# Reading an antibody interface with a DUF6504 protein, swap by swap

The starting design is an antibody Fv that sits against several strands and a loop of a DUF6504 domain-containing protein from Candidatus Hakubella thermalkaliphila. Every structure and binding verdict here comes from computation, not experiment.

Target: MGVALDLRRFVMGELIAENIEVTFEQRIGGKLPLAFRWRGEGYEIQKVLEVWEEHGLGKAPLRRPHWWQRRHRVHYIVKLEDGETYEIYWDRGSKKKDWTLLKRI

Starting design: VH: EVQLVESGGGLVQPGGSLRLSCAASGFSFRYYSMSWVRQAPGKGLEWVANIEKDESKKYYLDSLKGRFTISRDNAKNSLYLQMNSLRAEDTAVYYCARPHIFDPHRLGPWGQGTLVTVSS VL: DIQMTQSPSSLSASVGDRVTITCRASQGDSDSFAWYQQKPGKAPKLLLYAASTLQSGVPSRFSGSGSGTDFTLTISSLQPEDFATYYCQQGSGGIITFGQGTKVEIK

Predicted complex (target, then binder):
Amino acid sequence: MGVALDLRRFVMGELIAENIEVTFEQRIGGKLPLAFRWRGEGYEIQKVLEVWEEHGLGKAPLRRPHWWQRRHRVHYIVKLEDGETYEIYWDRGSKKKDWTLLKRI
Amino acid sequence: EVQLVESGGGLVQPGGSLRLSCAASGFSFRYYSMSWVRQAPGKGLEWVANIEKDESKKYYLDSLKGRFTISRDNAKNSLYLQMNSLRAEDTAVYYCARPHIFDPHRLGPWGQGTLVTVSS
Amino acid sequence: DIQMTQSPSSLSASVGDRVTITCRASQGDSDSFAWYQQKPGKAPKLLLYAASTLQSGVPSRFSGSGSGTDFTLTISSLQPEDFATYYCQQGSGGIITFGQGTKVEIK
Repeated sequence: MGVALDLRRFVMGELIAENIEVTFEQRIGGKLPLAFRWRGEGYEIQKVLEVWEEHGLGKAPLRRPHWWQRRHRVHYIVKLEDGETYEIYWDRGSKKKDWTLLKRI
Repeated sequence: EVQLVESGGGLVQPGGSLRLSCAASGFSFRYYSMSWVRQAPGKGLEWVANIEKDESKKYYLDSLKGRFTISRDNAKNSLYLQMNSLRAEDTAVYYCARPHIFDPHRLGPWGQGTLVTVSS
Repeated sequence: DIQMTQSPSSLSASVGDRVTITCRASQGDSDSFAWYQQKPGKAPKLLLYAASTLQSGVPSRFSGSGSGTDFTLTISSLQPEDFATYYCQQGSGGIITFGQGTKVEIK
């Protein structure tokens, strides 16, 4: 049971999809994540390995959505000080500017 | 690449003063607390001081209060240690160290150190 | 006012040996506990934090245990690169205290 679960997580990545509190430095055109808290634990980011932008219309887009209804996420692959690697994102277009811990890779 | 480079060490007479600098690069310096740790020749590590990211709190080894002052300039990515009324027992290699962003007691990375010698 | 006492102060060991270093704090209410390795002429390197968590890049032959006032660093199979001085360290209220160090030498 546990061995098979661990192998699946290693190969496929572990989906998490939880809100997190991110410490970031604001830069021209984006944010540099420095650290985050998840389930009460703090994680310092050693390195941002990849960054990309995702453009989409959310789940069920209107036939002609207004420009402010478009989803614009910025994704990061981050390596932590303990060797773990995660995908996190924030929604540039959202009012709350929440960050999400998407998955463990 | 995170780098911490100490400078300002040298030979000074007892009672003198010296100002150490630590130049930081490769990380967002202003978001981290910073520490000084010293090591006398052939001896163990001794923590000296810590400063929070916004300079609001400074912590010192009790025996050094009043003689040493930690400071920082976030615009220059620099950490400083002003040392006054120096004594022979202050002879040491002085290291600049970056604490973990969430735990000011967990140190690393470290610089290479700068030697301060207090001698007649 | 907190004191950290390491035992032993030095030891001699051979490659492949299991090495155990202990650290005792005078008070048990610390906010953090860590182990550092230092080789001659080099800055210290963080090995473990939170008593038992390995820093990234540290070989799995290093392990830590303990809580309260008593902590242990173990090297399961000593390697040539492990001959160094080891320091325990606790932190509380913005104050840091190091142990006096344990020098691990070739027998």

Numbering runs sequentially along each chain, with HC for heavy and LC for light. In CDR-H1, HC S28 and Y31 meet target E25 and L34. In CDR-H3, HC I101 and F102 lie against the strands, while HC R98, H100 and R106 engage target E44 and E81. LC S56 rests on target D82.

Each trial is compared with the parent sequence, the best design so far, and only improvements carry forward.

## The LC edge

Problem: LC Y49, a framework residue, only grazes target E81. Would you expect LC Y49→L to destabilise the complex?

Solution: Yes, it is likely destabilised severely, and no reliable pose emerges. So slight a contact doesn't explain this, though the ring may support the neighbouring CDR-H3.

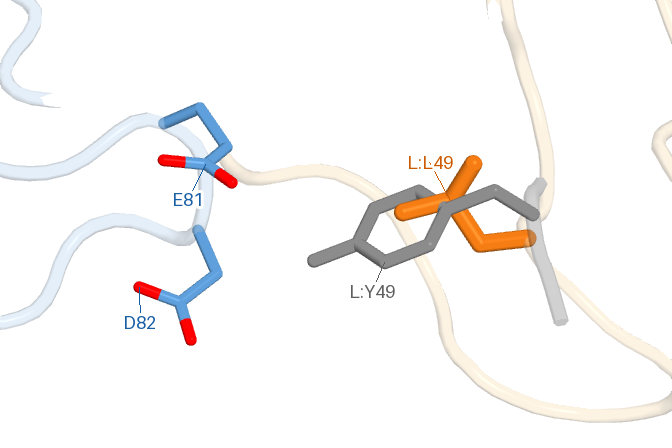
LC Y49→L overlaid on the parent pose near target E81 and D82, with the old side chain gray, the new one orange and target residues blue. These views use one predicted model apiece and draw its polar contacts as dashes; a bond that most other predictions lack is treated as absent in the text.

Problem: LC S56, in CDR-L2, lies against target D82. Is predicted binding lost with LC S56→R?

Solution: Yes, it declines. Arginine still touches D82 but forms no salt bridge, so its charge may go unrewarded.

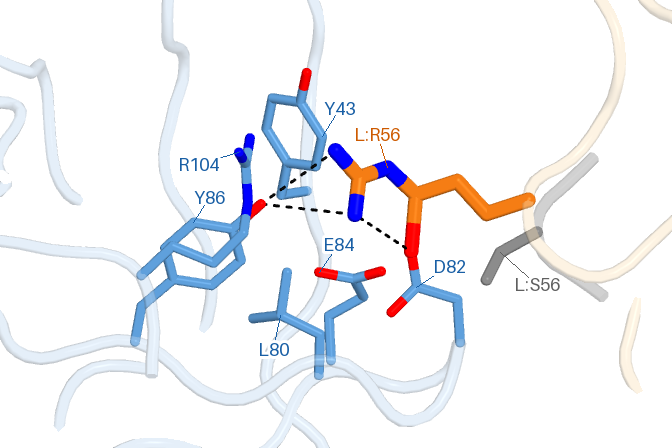
LC S56→R near target D82 and E84, with the parent overlaid on the new pose.

## CDR-H1 and the LC framework

Problem: HC R30 just brushes target E25. What would you expect HC R30→G to do to binding strength?

Solution: Probably strengthen it, so this becomes the parent sequence. Glycine makes no lasting target contact, but LC Y49 gains a hydrogen bond to target E81 and LC S56 leaves target D82. A more flexible loop may let the Fv settle differently.

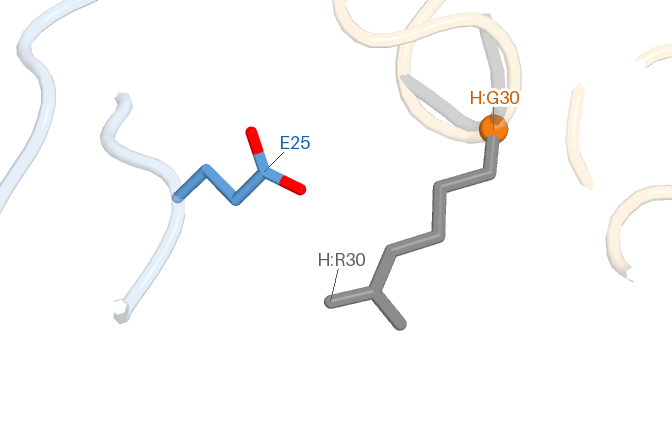
HC R30→G beside target E25.

Problem: HC Y31 covers target E25 and L34, and LC Y49 now hydrogen-bonds to target E81. Is predicted binding impaired by HC Y31→R + LC Y49→K?

Solution: Yes, badly, leaving no credible pose. Positive charges near glutamates look attractive but apparently cannot replace two aromatic rings. This trial cannot divide the blame.

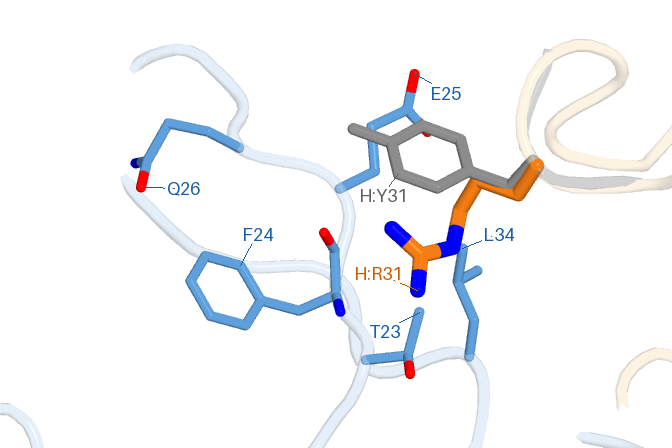
HC Y31→R overlaid on the parent pose near target E25 and L34.

Problem: HC Y32 makes only glancing contact with target E44. Is the HC Y32→W variant worse at binding than the parent sequence?

Solution: No, it's predicted to be better, and the swap is kept. Tryptophan packs against target L34 and E44 and hydrogen-bonds to E44, although LC Y49 loses its bond to target E81. The larger ring probably reaches surface that tyrosine leaves uncovered.

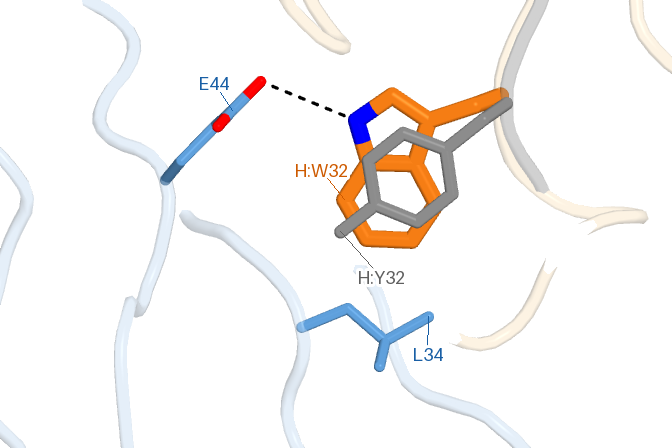
HC Y32→W with target L34 and E44.

Problem: HC S28 hydrogen-bonds to target E25 and touches target L34, while HC Y31 packs against both. Would you expect HC S28→P + HC Y31→N to destabilise the complex?

Solution: Yes, it is likely much less stable. Proline touches both residues but has no hydroxyl for the hydrogen bond, and asparagine reaches only L34. Either loss could matter.

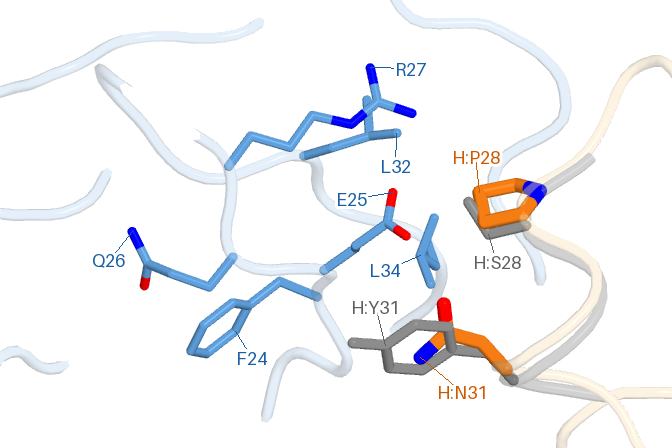
HC S28→P + HC Y31→N near target E25 and L34.

## CDR-H3 and the contacts flanking it

Problem: HC F102 nestles against target A35, F36, R37 and G42, while LC Y49 skims target E81. Is predicted binding lost with HC F102→K + LC Y49→N?

Solution: Yes, it falls steeply, with no dependable pose. Lysine beside target R37 may be unwelcome, but the LC swap could also be responsible.

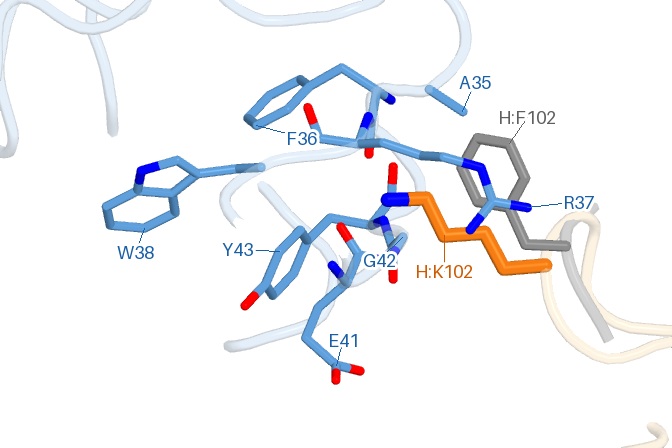
HC F102→K overlaid on the parent pose near target A35, F36, R37 and G42.

Problem: HC Y31 lies across target E25 and L34. What would you expect HC Y31→N alone to do to binding strength?

Solution: Probably weaken it greatly, and the pose becomes uncertain. A short amide seems unable to cover what the ring does. This swap therefore does harm without proline at HC 28.

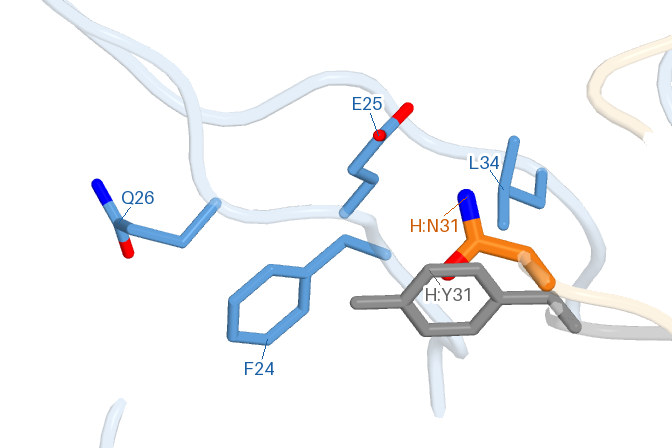
HC Y31→N near target E25 and L34.

Problem: HC F102 sits on target A35, F36, R37 and G42. Is predicted binding impaired by HC F102→Q?

Solution: Yes, severely, and no trustworthy pose is found. Glutamine is uncharged, which suggests that losing the broad, flat ring is damaging in itself.

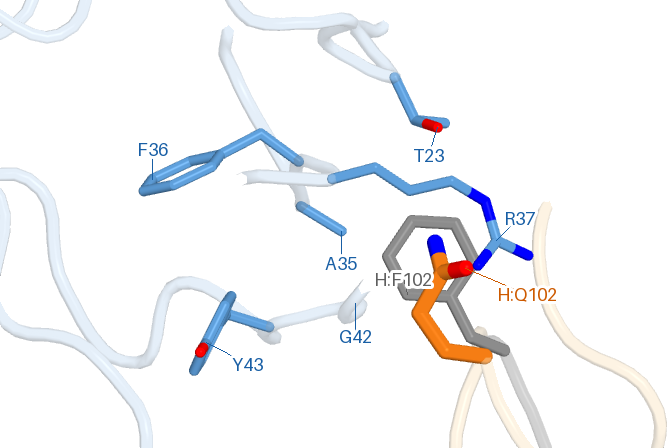
HC F102→Q overlaid on the parent pose near target A35, F36, R37 and G42.

Problem: HC R98 forms a salt bridge with target E44. Is the HC R98→F variant worse at binding than the parent sequence?

Solution: Yes, it's predicted to be far worse, with no convincing placement. Phenylalanine cannot pair with a carboxylate, so E44 presumably loses an important partner.

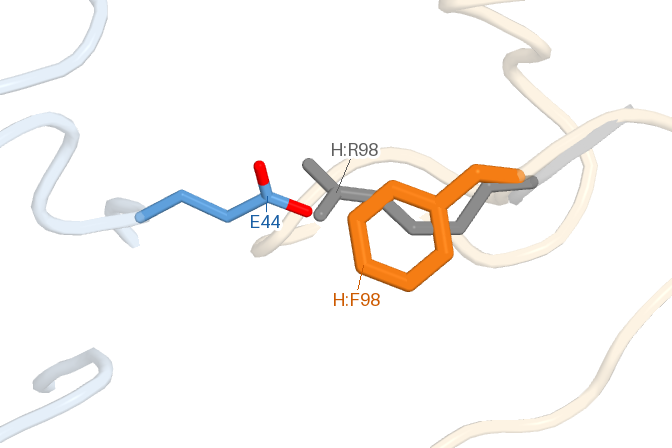
HC R98→F overlaid on the parent pose beside target E44.

Problem: HC F102 contacts target A35, F36, R37 and G42, and HC R106 makes a salt bridge with target E81. Would you expect HC F102→I + HC R106→Y to destabilise the complex?

Solution: Yes, it is likely destabilised heavily, and its pose is unresolved. A ring and a charge disappear together, so neither can be singled out.

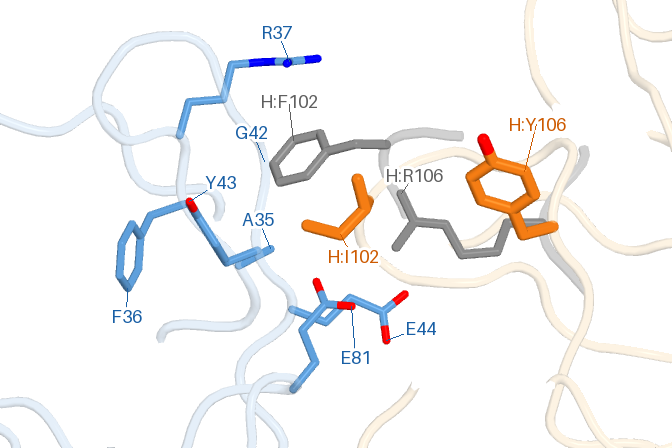
HC F102→I + HC R106→Y overlaid on the parent pose near target F36, R37 and E81.

Problem: HC I101 packs against target A35 and E44, and its backbone hydrogen-bonds to E44. Is predicted binding lost with HC I101→L?

Solution: Yes, it declines. Leucine keeps both interactions with E44 but loses A35. The two side chains are isomers, so isoleucine's branch near the backbone probably gives the closer fit.

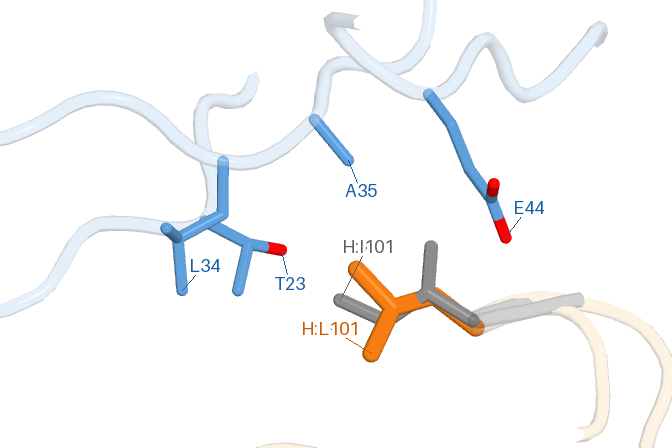
HC I101→L with target A35 and E44.

Problem: HC Y31 rests on target E25 and L34. What would you expect HC Y31→R alone to do to binding strength?

Solution: Probably weaken it sharply, with no reliable pose even though LC Y49 is intact. As with asparagine, the missing aromatic face is the likely cause, and a charge complementary to E25 doesn't compensate.

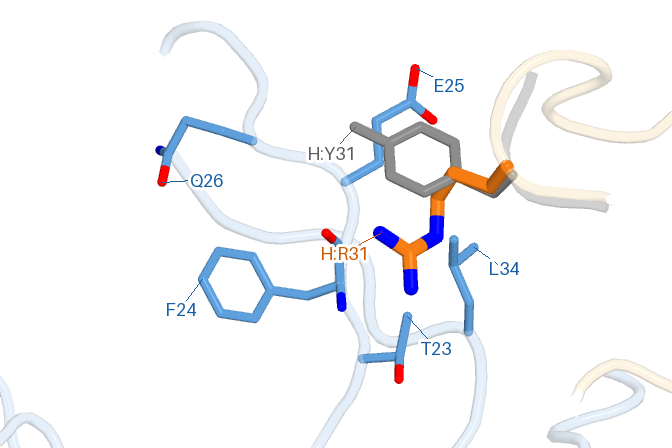
HC Y31→R overlaid on the parent pose near target E25 and L34.

Problem: HC R106 pairs with target E81 in a salt bridge. Is predicted binding impaired by HC R106→D?

Solution: Yes, drastically, and the Fv cannot be placed with confidence. Aspartate removes the bridge and probably repels the glutamate as well.

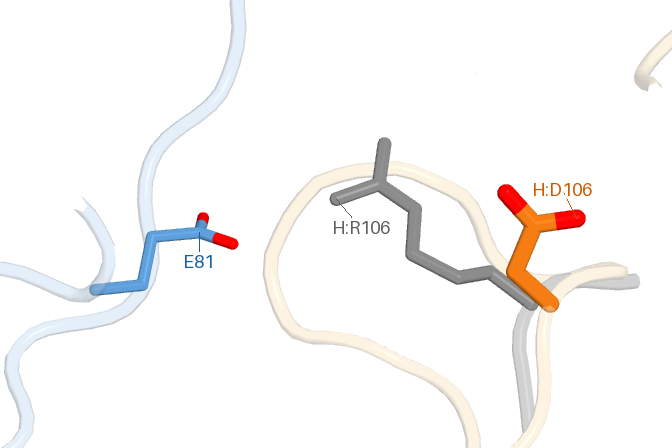
HC R106→D overlaid on the parent pose beside target E81.

Problem: HC F102 lies on target A35, F36, R37 and G42, and LC Y49 grazes target E81. Is the HC F102→P + LC Y49→G variant worse at binding than the parent sequence?

Solution: Yes, it's predicted to be much worse, without a credible pose. Both positions lose their aromatic rings, and proline may also distort the loop. Their separate effects are unknown.

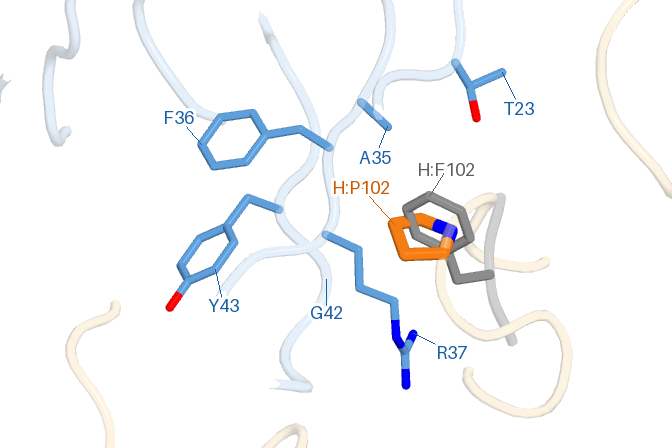
HC F102→P near target A35, F36, R37 and G42.

## Across the HC loops and CDR-L2

Problem: HC F102 packs against target A35, F36, R37 and G42, while LC S56 touches target D82 in the current parent sequence. Would you expect HC F102→Y + LC S56→L to destabilise the complex?

Solution: No, the complex is likely stabilised, and both swaps carry forward. Tyrosine keeps the ring's packing and adds hydrogen bonds to target T23 and the backbone of A35 and F36. Leucine contacts target G83 instead of D82. The new bonds are a plausible explanation, but neither swap is tested alone.

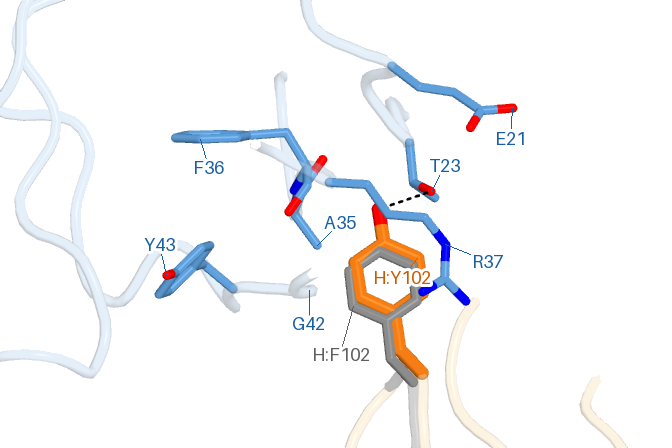
HC F102→Y with target T23, A35, F36, R37 and G42.

Problem: HC D54, in CDR-H2, has no consistent target contact, and LC L56 touches target G83. Is predicted binding lost with HC D54→N + LC L56→F?

Solution: No, it's preserved at about the same level, so the parent sequence stays. Asparagine also makes no lasting contact, while phenylalanine reaches both target D82 and G83. Meanwhile, target E81 loses its packing with HC H100 and its salt bridge with HC R106. Gains and losses may cancel.

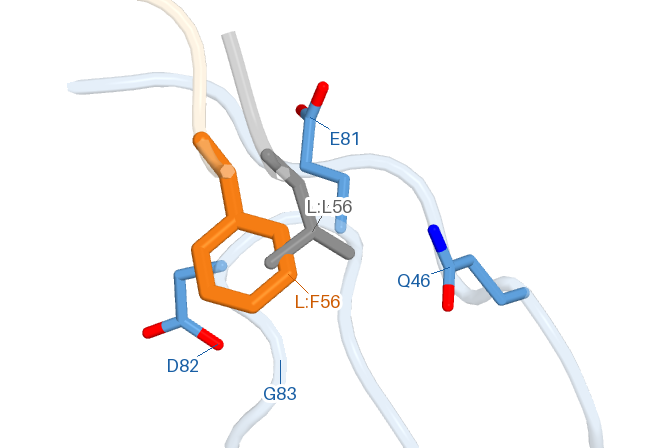
LC L56→F near target E81, D82 and G83.

Problem: HC S28 hydrogen-bonds to target E25 and rests against target L34. What would you expect HC S28→T to do to binding strength?

Solution: Probably weaken it. Threonine keeps both interactions and even adds packing against E25, so the contacts don't explain the decline.

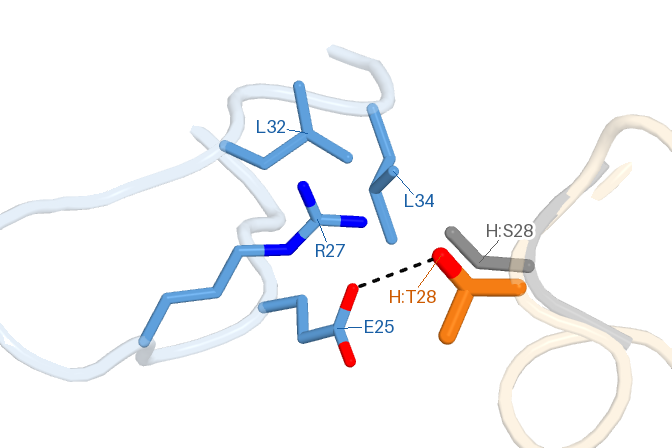
HC S28→T with target E25 and L34.

## What this target wants

The best design carries HC R30→G + HC Y32→W + HC F102→Y + LC S56→L. It is predicted to bind far better than the start, with a confidently modelled interface.

Final design: VH: EVQLVESGGGLVQPGGSLRLSCAASGFSFGYWSMSWVRQAPGKGLEWVANIEKDESKKYYLDSLKGRFTISRDNAKNSLYLQMNSLRAEDTAVYYCARPHIYDPHRLGPWGQGTLVTVSS VL: DIQMTQSPSSLSASVGDRVTITCRASQGDSDSFAWYQQKPGKAPKLLLYAASTLQLGVPSRFSGSGSGTDFTLTISSLQPEDFATYYCQQGSGGIITFGQGTKVEIK

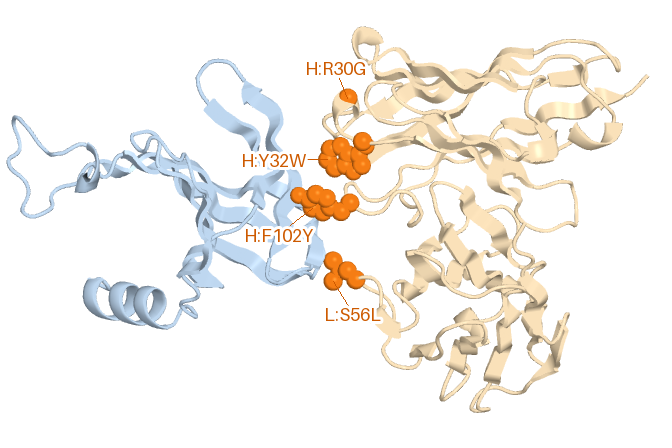
The final complex, with the target pale blue, the binder pale orange and side chains that differ from the start as orange spheres.

The predictions favor aromatic rings against the target's strands: tyrosine at HC 31 over target E25 and L34, tryptophan at HC 32 over L34 and E44, and tyrosine at HC 102 along A35 to R37. They also favor arginines at HC 98 and 106, facing target E44 and E81. HC H100 contacts both glutamates but is never varied.

Shape matters at the smaller positions, where the predictions prefer isoleucine at HC 101, serine at HC 28 and glycine at HC 30. LC 56 accommodates leucine or phenylalanine in the combinations tried, and LC Y49 is best kept despite its slight contact.

Avoid giving up the rings or arginines that carry the interface, and avoid adding positive charge merely because an acidic residue is nearby. Arginine at either HC 31 or LC 56 lowers predicted binding.